Side-chain swaps in a nanobody against a corrinoid protein

The target is the B12-binding domain of dimethylamine corrinoid protein 1 from Methanosarcina acetivorans. The site is mainly one face of a helix, the loop leading into it, and a neighbouring strand. Nobody has measured binding here: all the structures and outcomes are computed.

Target sequence: MGVIVNGTVEGDVHDIGKSIVSTMLQSAGFEVHDIGRDVPIKNFVEKAKEVNADMIGLSALMTTTLPGQRDVIELLKEEGLRENVKVMIGGAPATQAWADKIGADCYAENASEAVAKAKELLA

Starting nanobody: QLQLVESGGGLVQAGGSMRLSCAASGSVSDYLYGWHRQAPGKQRELVAAIEGGETYYDDSVKGRFTISRDNTKNTVYLQMNSLKVEDTAVYYCARIDNINHRLTLYWGQGTQVTVSS

The predicted pose of the binder on its target:
Amino acid sequence: MGVIVNGTVEGDVHDIGKSIVSTMLQSAGFEVHDIGRDVPIKNFVEKAKEVNADMIGLSALMTTTLPGQRDVIELLKEEGLRENVKVMIGGAPATQAWADKIGADCYAENASEAVAKAKELLA
Amino acid sequence: QLQLVESGGGLVQAGGSMRLSCAASGSVSDYLYGWHRQAPGKQRELVAAIEGGETYYDDSVKGRFTISRDNTKNTVYLQMNSLKVEDTAVYYCARIDNINHRLTLYWGQGTQVTVSS
């Protein structure tokens, strides 16, 4: 149905929320590549290229790690890949306003919303 | 091969309590375990999960259900209190492995929970 790379950004070791999202996306029929937590910015982009991802999911659970979501988007732009992939962000400190500011394609407040947004964007 | 065997289901009156067990053929520590349920005519849904020191609960069960594990018995539990008729479903234990960044779900056979009014 679509290929999604999902992980928690560098410096952030929170895992269960990201794992729930990955599980629900997989159950909905997406091909999910869950690259874990504390994921270096470049690894999101490298994995997305490796598997021809349709979407990258970025979790940040601390205000201090939130900029990692922007950094992935900026790296995608620098490599000329931004338009090839959708970017979804989540995590407790993330907001729709932050998503808009960094140029993400969507914000998901919880795992159910993440599935709904992925279906909508990758339909 | 990992085997997951659920037990503890049955018939219970609304407002009652029940504990489900999921016996694993291997260690339950350091893995993501979840309890899912499927009511007749509905899709299977995740109700609770545990990974390391973190837990997750669906809003419909928060405050009523508690997931836990006993590493010495290789068993994951779901304590269900204040049961409602809406909790009637087959409950499945699942382990979620992330192998080479791909998720694999291992399911138990399920145990029926029926809540009568």

Residues are numbered sequentially along each chain, without an antibody numbering scheme. The target helix presents I16, S19, I20, S22, T23, M24, Q26 and S27, with H14 and D15 just before it. The strand contributes E31 to D34, followed by I35, and K47 lies on another helix.

In the starting nanobody, CDR1 residue L32, framework residue L46 and CDR2 residues E51, E54 and Y56 gather around target I16, S19 and I20. In CDR3, N98, H101 and R102 meet the strand, while L103 rests on the helix. Each design is compared with the parent sequence, meaning the best one up to that point.

N100D, in CDR3, makes the nanobody more likely to bind, by the model. Neither asparagine nor aspartate holds a steady contact with the target, and binder L103 loses its packing against target Q26, so the contacts do not explain the benefit of the added negative charge. N100D joins the parent sequence.

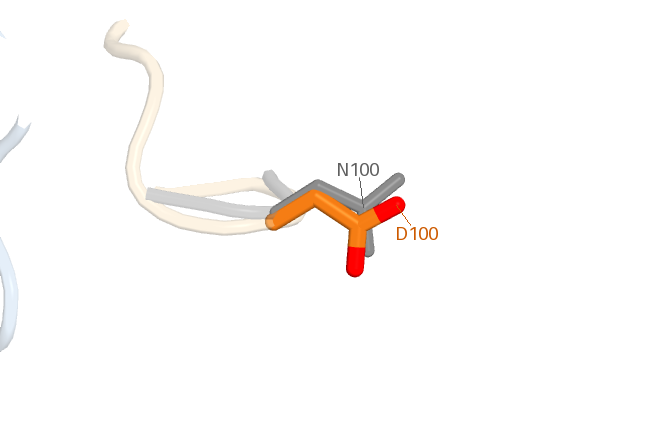
N100D, with the old side chain gray and the new one orange; target residues, blue in close-ups, are too distant to be drawn here. Each close-up shows one of several predicted models, with close polar atoms joined by dashes; a bond that most other predictions lack is treated as absent in the text.

With E51A, in CDR2, the model finds binding less likely. The glutamate lies against target I16 and close to the like charge of target D15. Alanine removes that apparent repulsion and still touches I16. Perhaps the longer side chain provides a fit that outweighs the charge penalty, but the contacts do not settle it. E51 stays.

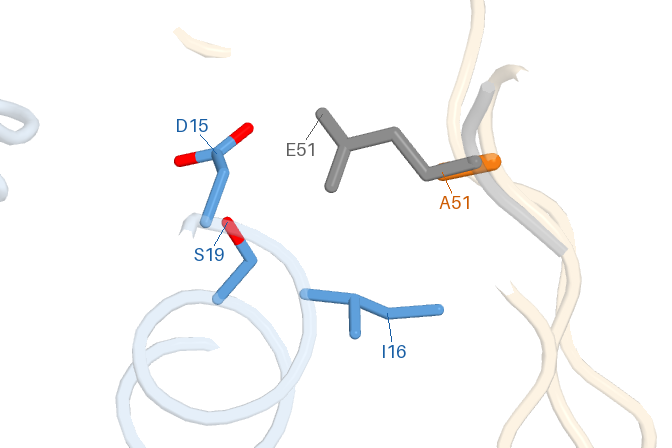
E51A with target D15, I16 and S19.

T104R, in CDR3, raises the predicted likelihood of binding. Neither threonine nor arginine makes a lasting target contact here, but binder H101 gains a hydrogen bond to target K47. The effect may therefore be indirect, through the way the loop sits. The parent sequence now carries N100D+T104R.

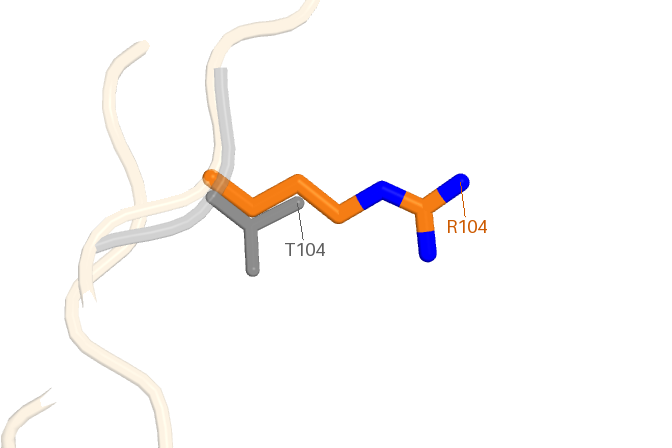
T104R, with no target residue near enough to show.

The N98S design is far less likely to bind, by the model. This CDR3 asparagine hydrogen-bonds to both the backbone and the side chain of target D34, a job suited to an amide that can both donate and accept. Serine is shorter and probably cannot span the same partners. With it, the model cannot place the nanobody with confidence, so there are no new contacts to interpret, and N98 is kept.

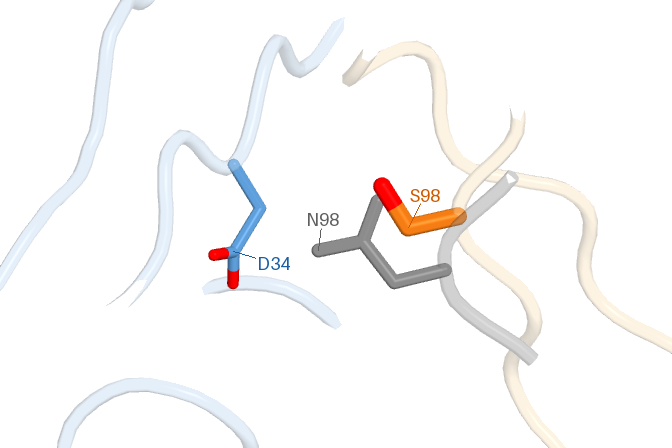
N98S beside target D34.

R102Y, also in CDR3, makes predicted binding much less likely. Arginine hydrogen-bonds to the backbone of target V32 and lies against H33, whereas tyrosine finds no steady partner. Binder L32, A49 and I96 pick up contacts on the helix, but H101 loses its bond to target K47 and L103 its packing with T23. The new helix contacts apparently cannot make up for these losses, and the swap is dropped.

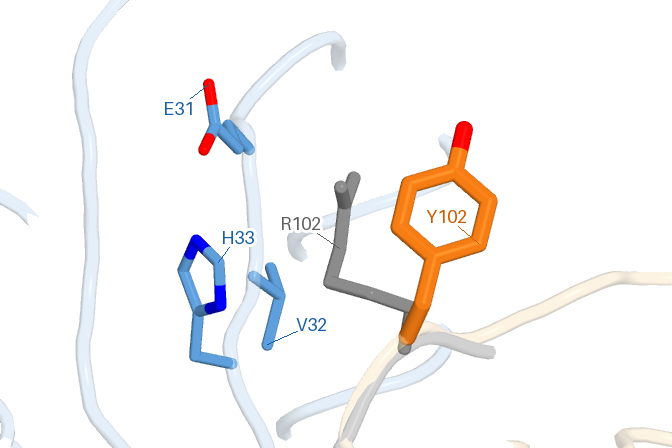
R102Y with target E31, V32 and H33.

L105R leaves the modelled chance of binding about where it was. The CDR3 leucine only grazes target T23 and Q26, while arginine forms hydrogen bonds to the T23 backbone and to S27. Polar groups give up bonds with water to make such contacts, which may be why there is no net gain. The parent sequence is unchanged.

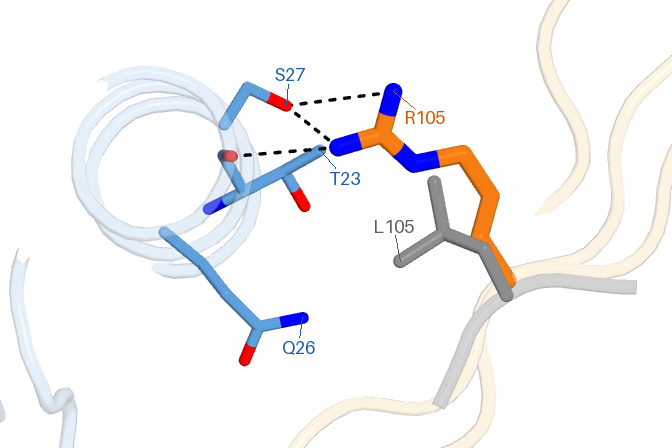
L105R with target T23, Q26 and S27.

The CDR2 swap I50L is about as likely to bind as the parent sequence, by the model. Isoleucine and leucine are hydrophobic isomers, and each only brushes target I16. Moving the branch point changes little at the interface, and the swap is not carried forward.

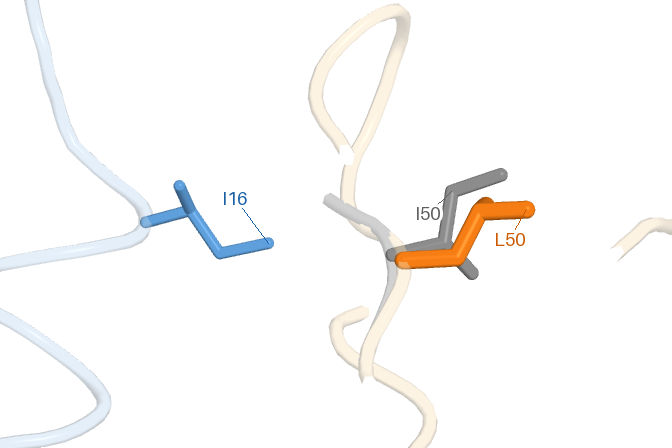
I50L near target I16.

For L105F, the model rates binding more likely. Where leucine only skims target T23 and Q26, phenylalanine settles against T23, and binder L46 gains contact with target M24. A broad ring can cover the methyl group of a threonine, and that packing seems more useful here than the hydrogen bonds arginine offers. The parent sequence becomes N100D+T104R+L105F.

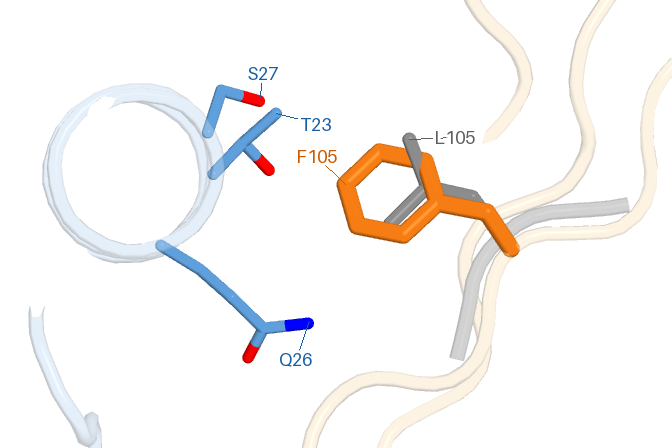
L105F with target T23, Q26 and S27.

L103S sharply lowers the predicted likelihood of binding. This CDR3 leucine nestles against target S22, T23 and Q26, and its backbone hydrogen-bonds to Q26. With serine the pose shifts, and the residue instead touches target H33 and D34 and bonds to the backbone of V32 and D34. Binder L32 and H36 gain helix contacts, but H101 loses its packing with H33 and D34 and its backbone pairing with D34. Leucine's bulk probably helps hold the loop in register, and it stays.

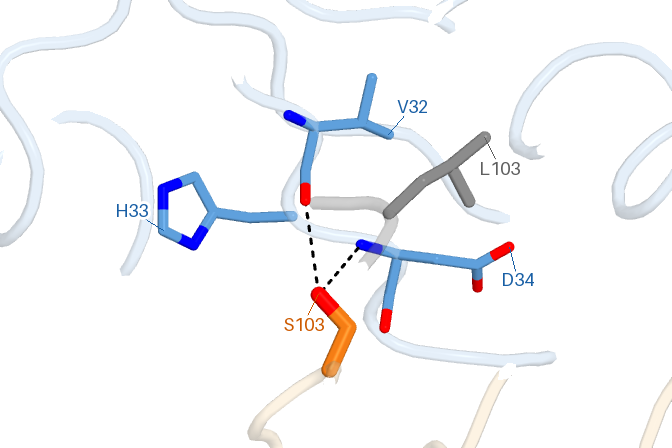
L103S, with the old binder laid onto the new pose, and target V32, H33 and D34.

I50F makes no appreciable difference to the predicted chance of binding. The larger ring has the same glancing contact with target I16 as isoleucine, although neighbouring binder E51 gains a hydrogen bond to target S19. Together with I50L, this suggests a position that tolerates several hydrophobic shapes. The parent sequence keeps I50.

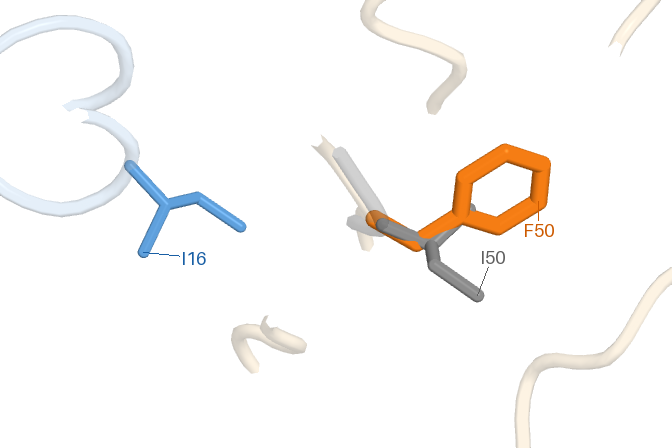
I50F near target I16.

A49V, one residue earlier in CDR2, is far less likely to bind, by the model. Alanine lightly touches target I16 and I20, and valine presses more closely against I20. That looks like useful hydrophobic packing, so the contacts alone do not explain the result. One possibility is that a branched side chain needs more room than this spot allows. A49 is retained.

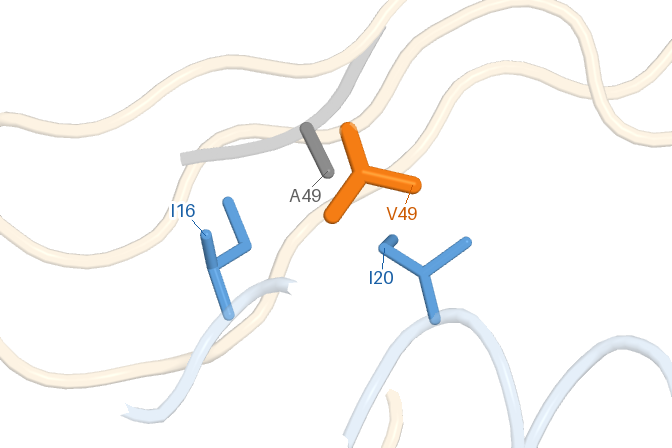
A49V with target I16 and I20.

With N98D, predicted binding becomes much less likely. The asparagine lies against target D34 and bonds to its backbone and side chain, while the aspartate design yields no reliable pose. Aspartate has nearly the same shape, but lacks the amide donor and would bring a negative charge up to D34. Taken with N98S, this suggests that both reach and hydrogen-bond donation matter, and N98 stays.

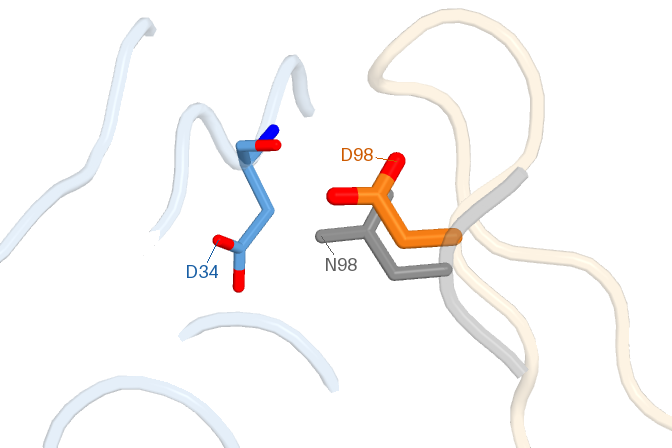
N98D beside target D34.

Y56F, in CDR2, is neither more nor less likely to bind, by the model. Tyrosine covers target I20 and M24, whereas phenylalanine keeps only I20, and binder L46 also loses touch with M24. The ring against I20 appears to be the useful part, with the hydroxyl dispensable. The swap is not adopted.

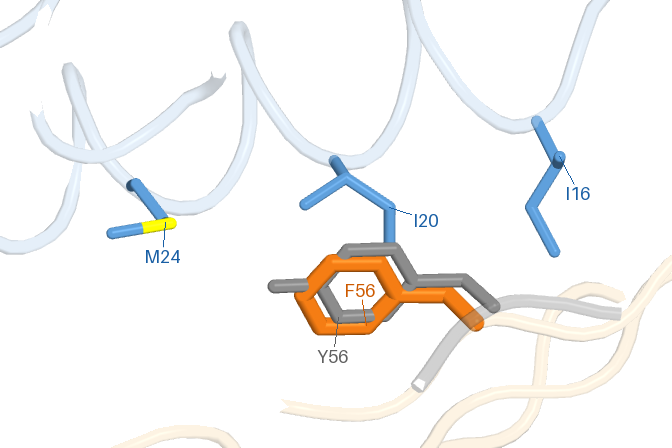
Y56F with target I16, I20 and M24.

R102V brings a large fall in the modelled likelihood of binding. Valine makes only faint contact with target V32, giving up both arginine's hydrogen bond to that backbone and its packing against H33. A short, nonpolar side chain seems unable to do either job, so R102 remains.

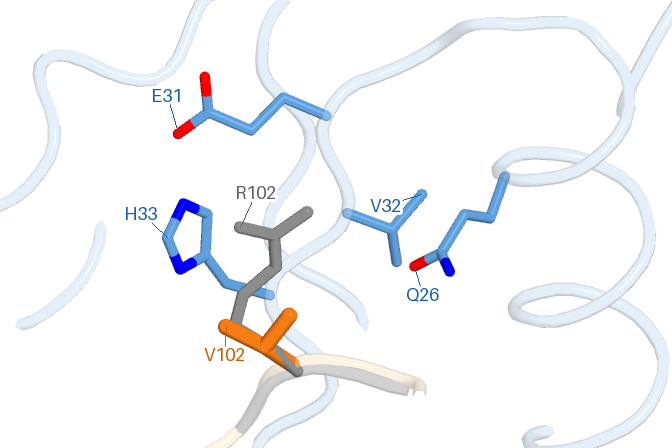
R102V with target Q26, E31, V32 and H33.

The L103Q design has about the same predicted chance of binding as the parent sequence. Glutamine keeps leucine's packing with target S22 and T23 and the backbone bond to Q26, and adds hydrogen bonds to the T23 side chain and the backbone of S19 and T23. Packing with Q26 is lost, as is binder L46's contact with target M24. Being close to leucine in size, glutamine may fill the space in a way serine cannot. The parent sequence keeps leucine.

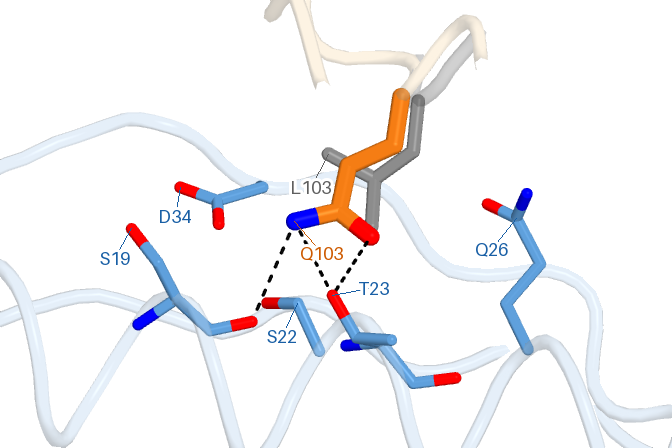
L103Q with target S19, S22, T23, Q26 and D34.

E54I, in CDR2, leaves the nanobody less likely to bind, by the model. Both side chains lean on target I16, so the more hydrophobic one gains no new partner, and binder L46 loses target M24. That loss also occurs in the neutral Y56F and L103Q designs, so the contacts give no clear explanation. E54 stays.

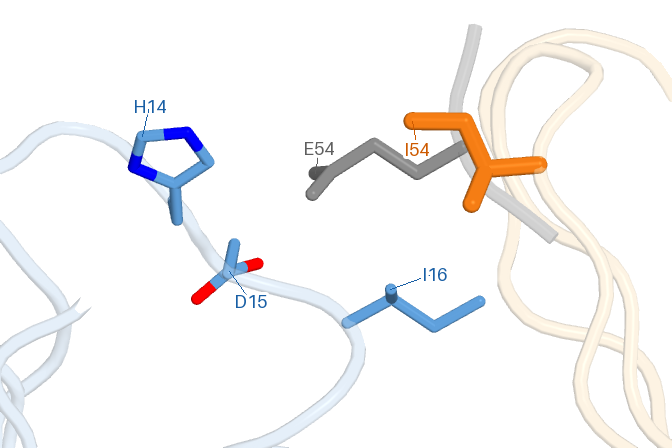
E54I with target H14, D15 and I16.

R102Q lowers the predicted likelihood of binding, though less severely than tyrosine or valine does. Glutamine can donate hydrogen bonds, but it only grazes target V32 and H33, and arginine's bond to the V32 backbone is gone. It probably lacks the reach, and the swap is set aside.

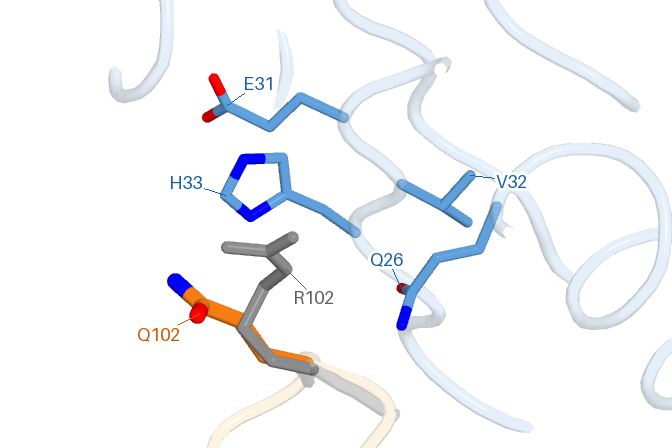
R102Q with target Q26, E31, V32 and H33.

With R102I, the model again finds binding less likely. Isoleucine preserves the packing against target H33, which may be why it fares better than valine, but its side chain cannot hydrogen-bond to V32. Every replacement tried here loses that bond, which points to it as a reason arginine is preferred. R102 is kept.

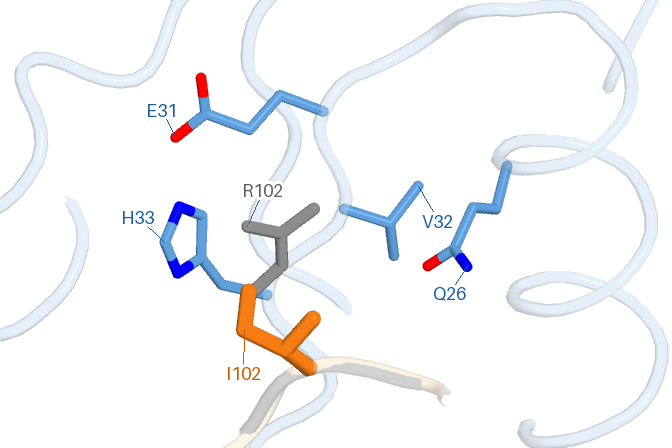
R102I with target Q26, E31, V32 and H33.

L103Y is much less likely to bind, by the model. Tyrosine keeps leucine's contacts with target S22 and T23 and the backbone bond to Q26, and extends to touch and hydrogen-bond with S19 and D34. Meanwhile binder N98 loses its hydrogen bonds to D34, and L46 loses target M24. The large ring seems to gain its contacts at the expense of more valuable ones, and it is not carried forward.

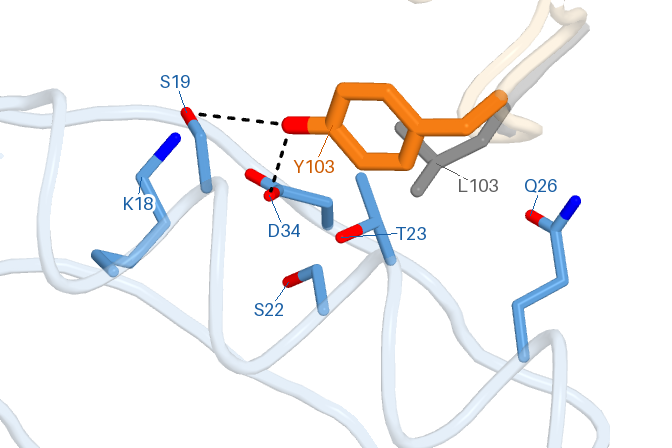
L103Y with target K18, S19, S22, T23, Q26 and D34.

The best design overall is N100D+T104R+L105F. By the model, it is far more likely to bind than the starting nanobody, and its interface is predicted with confidence.

Final sequence: QLQLVESGGGLVQAGGSMRLSCAASGSVSDYLYGWHRQAPGKQRELVAAIEGGETYYDDSVKGRFTISRDNTKNTVYLQMNSLKVEDTAVYYCARIDNIDHRLRFYWGQGTQVTVSS

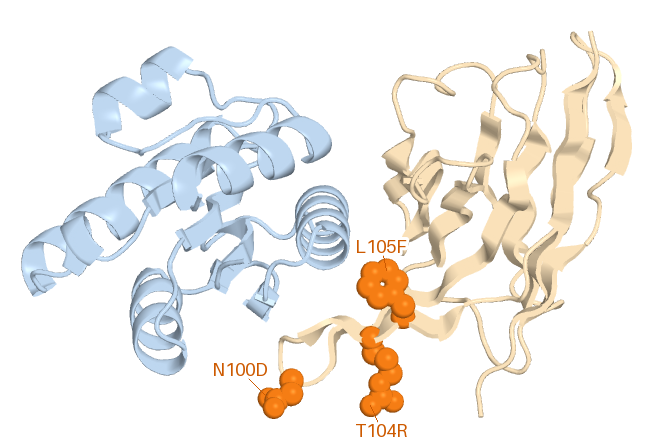
The whole final complex, with the target pale blue, the binder pale orange and the side chains that differ from the start as orange spheres.

The predictions favor a binder whose CDR3 holds the target's strand and helix together. On the strand, that means an asparagine at binder position 98 to bond with target D34, H101 pairing with the D34 backbone and reaching target K47, and an arginine at 102 to lie along target H33 and bond to the V32 backbone. Against the helix, they favor a medium-sized leucine or glutamine at 103 and a phenylalanine at 105 over target T23. Binder D100 and R104 are also preferred, although neither has a steady target contact.

Around target I16, I20 and M24, where binder L46 also sits, the predictions favor a small residue at 49, an aromatic ring at 56 and the glutamates at 51 and 54, while position 50 accepts several hydrophobic side chains. They argue against replacing N98 or R102, adding bulk at 49, or making 103 much smaller or larger, even when the swap brings new contacts of its own.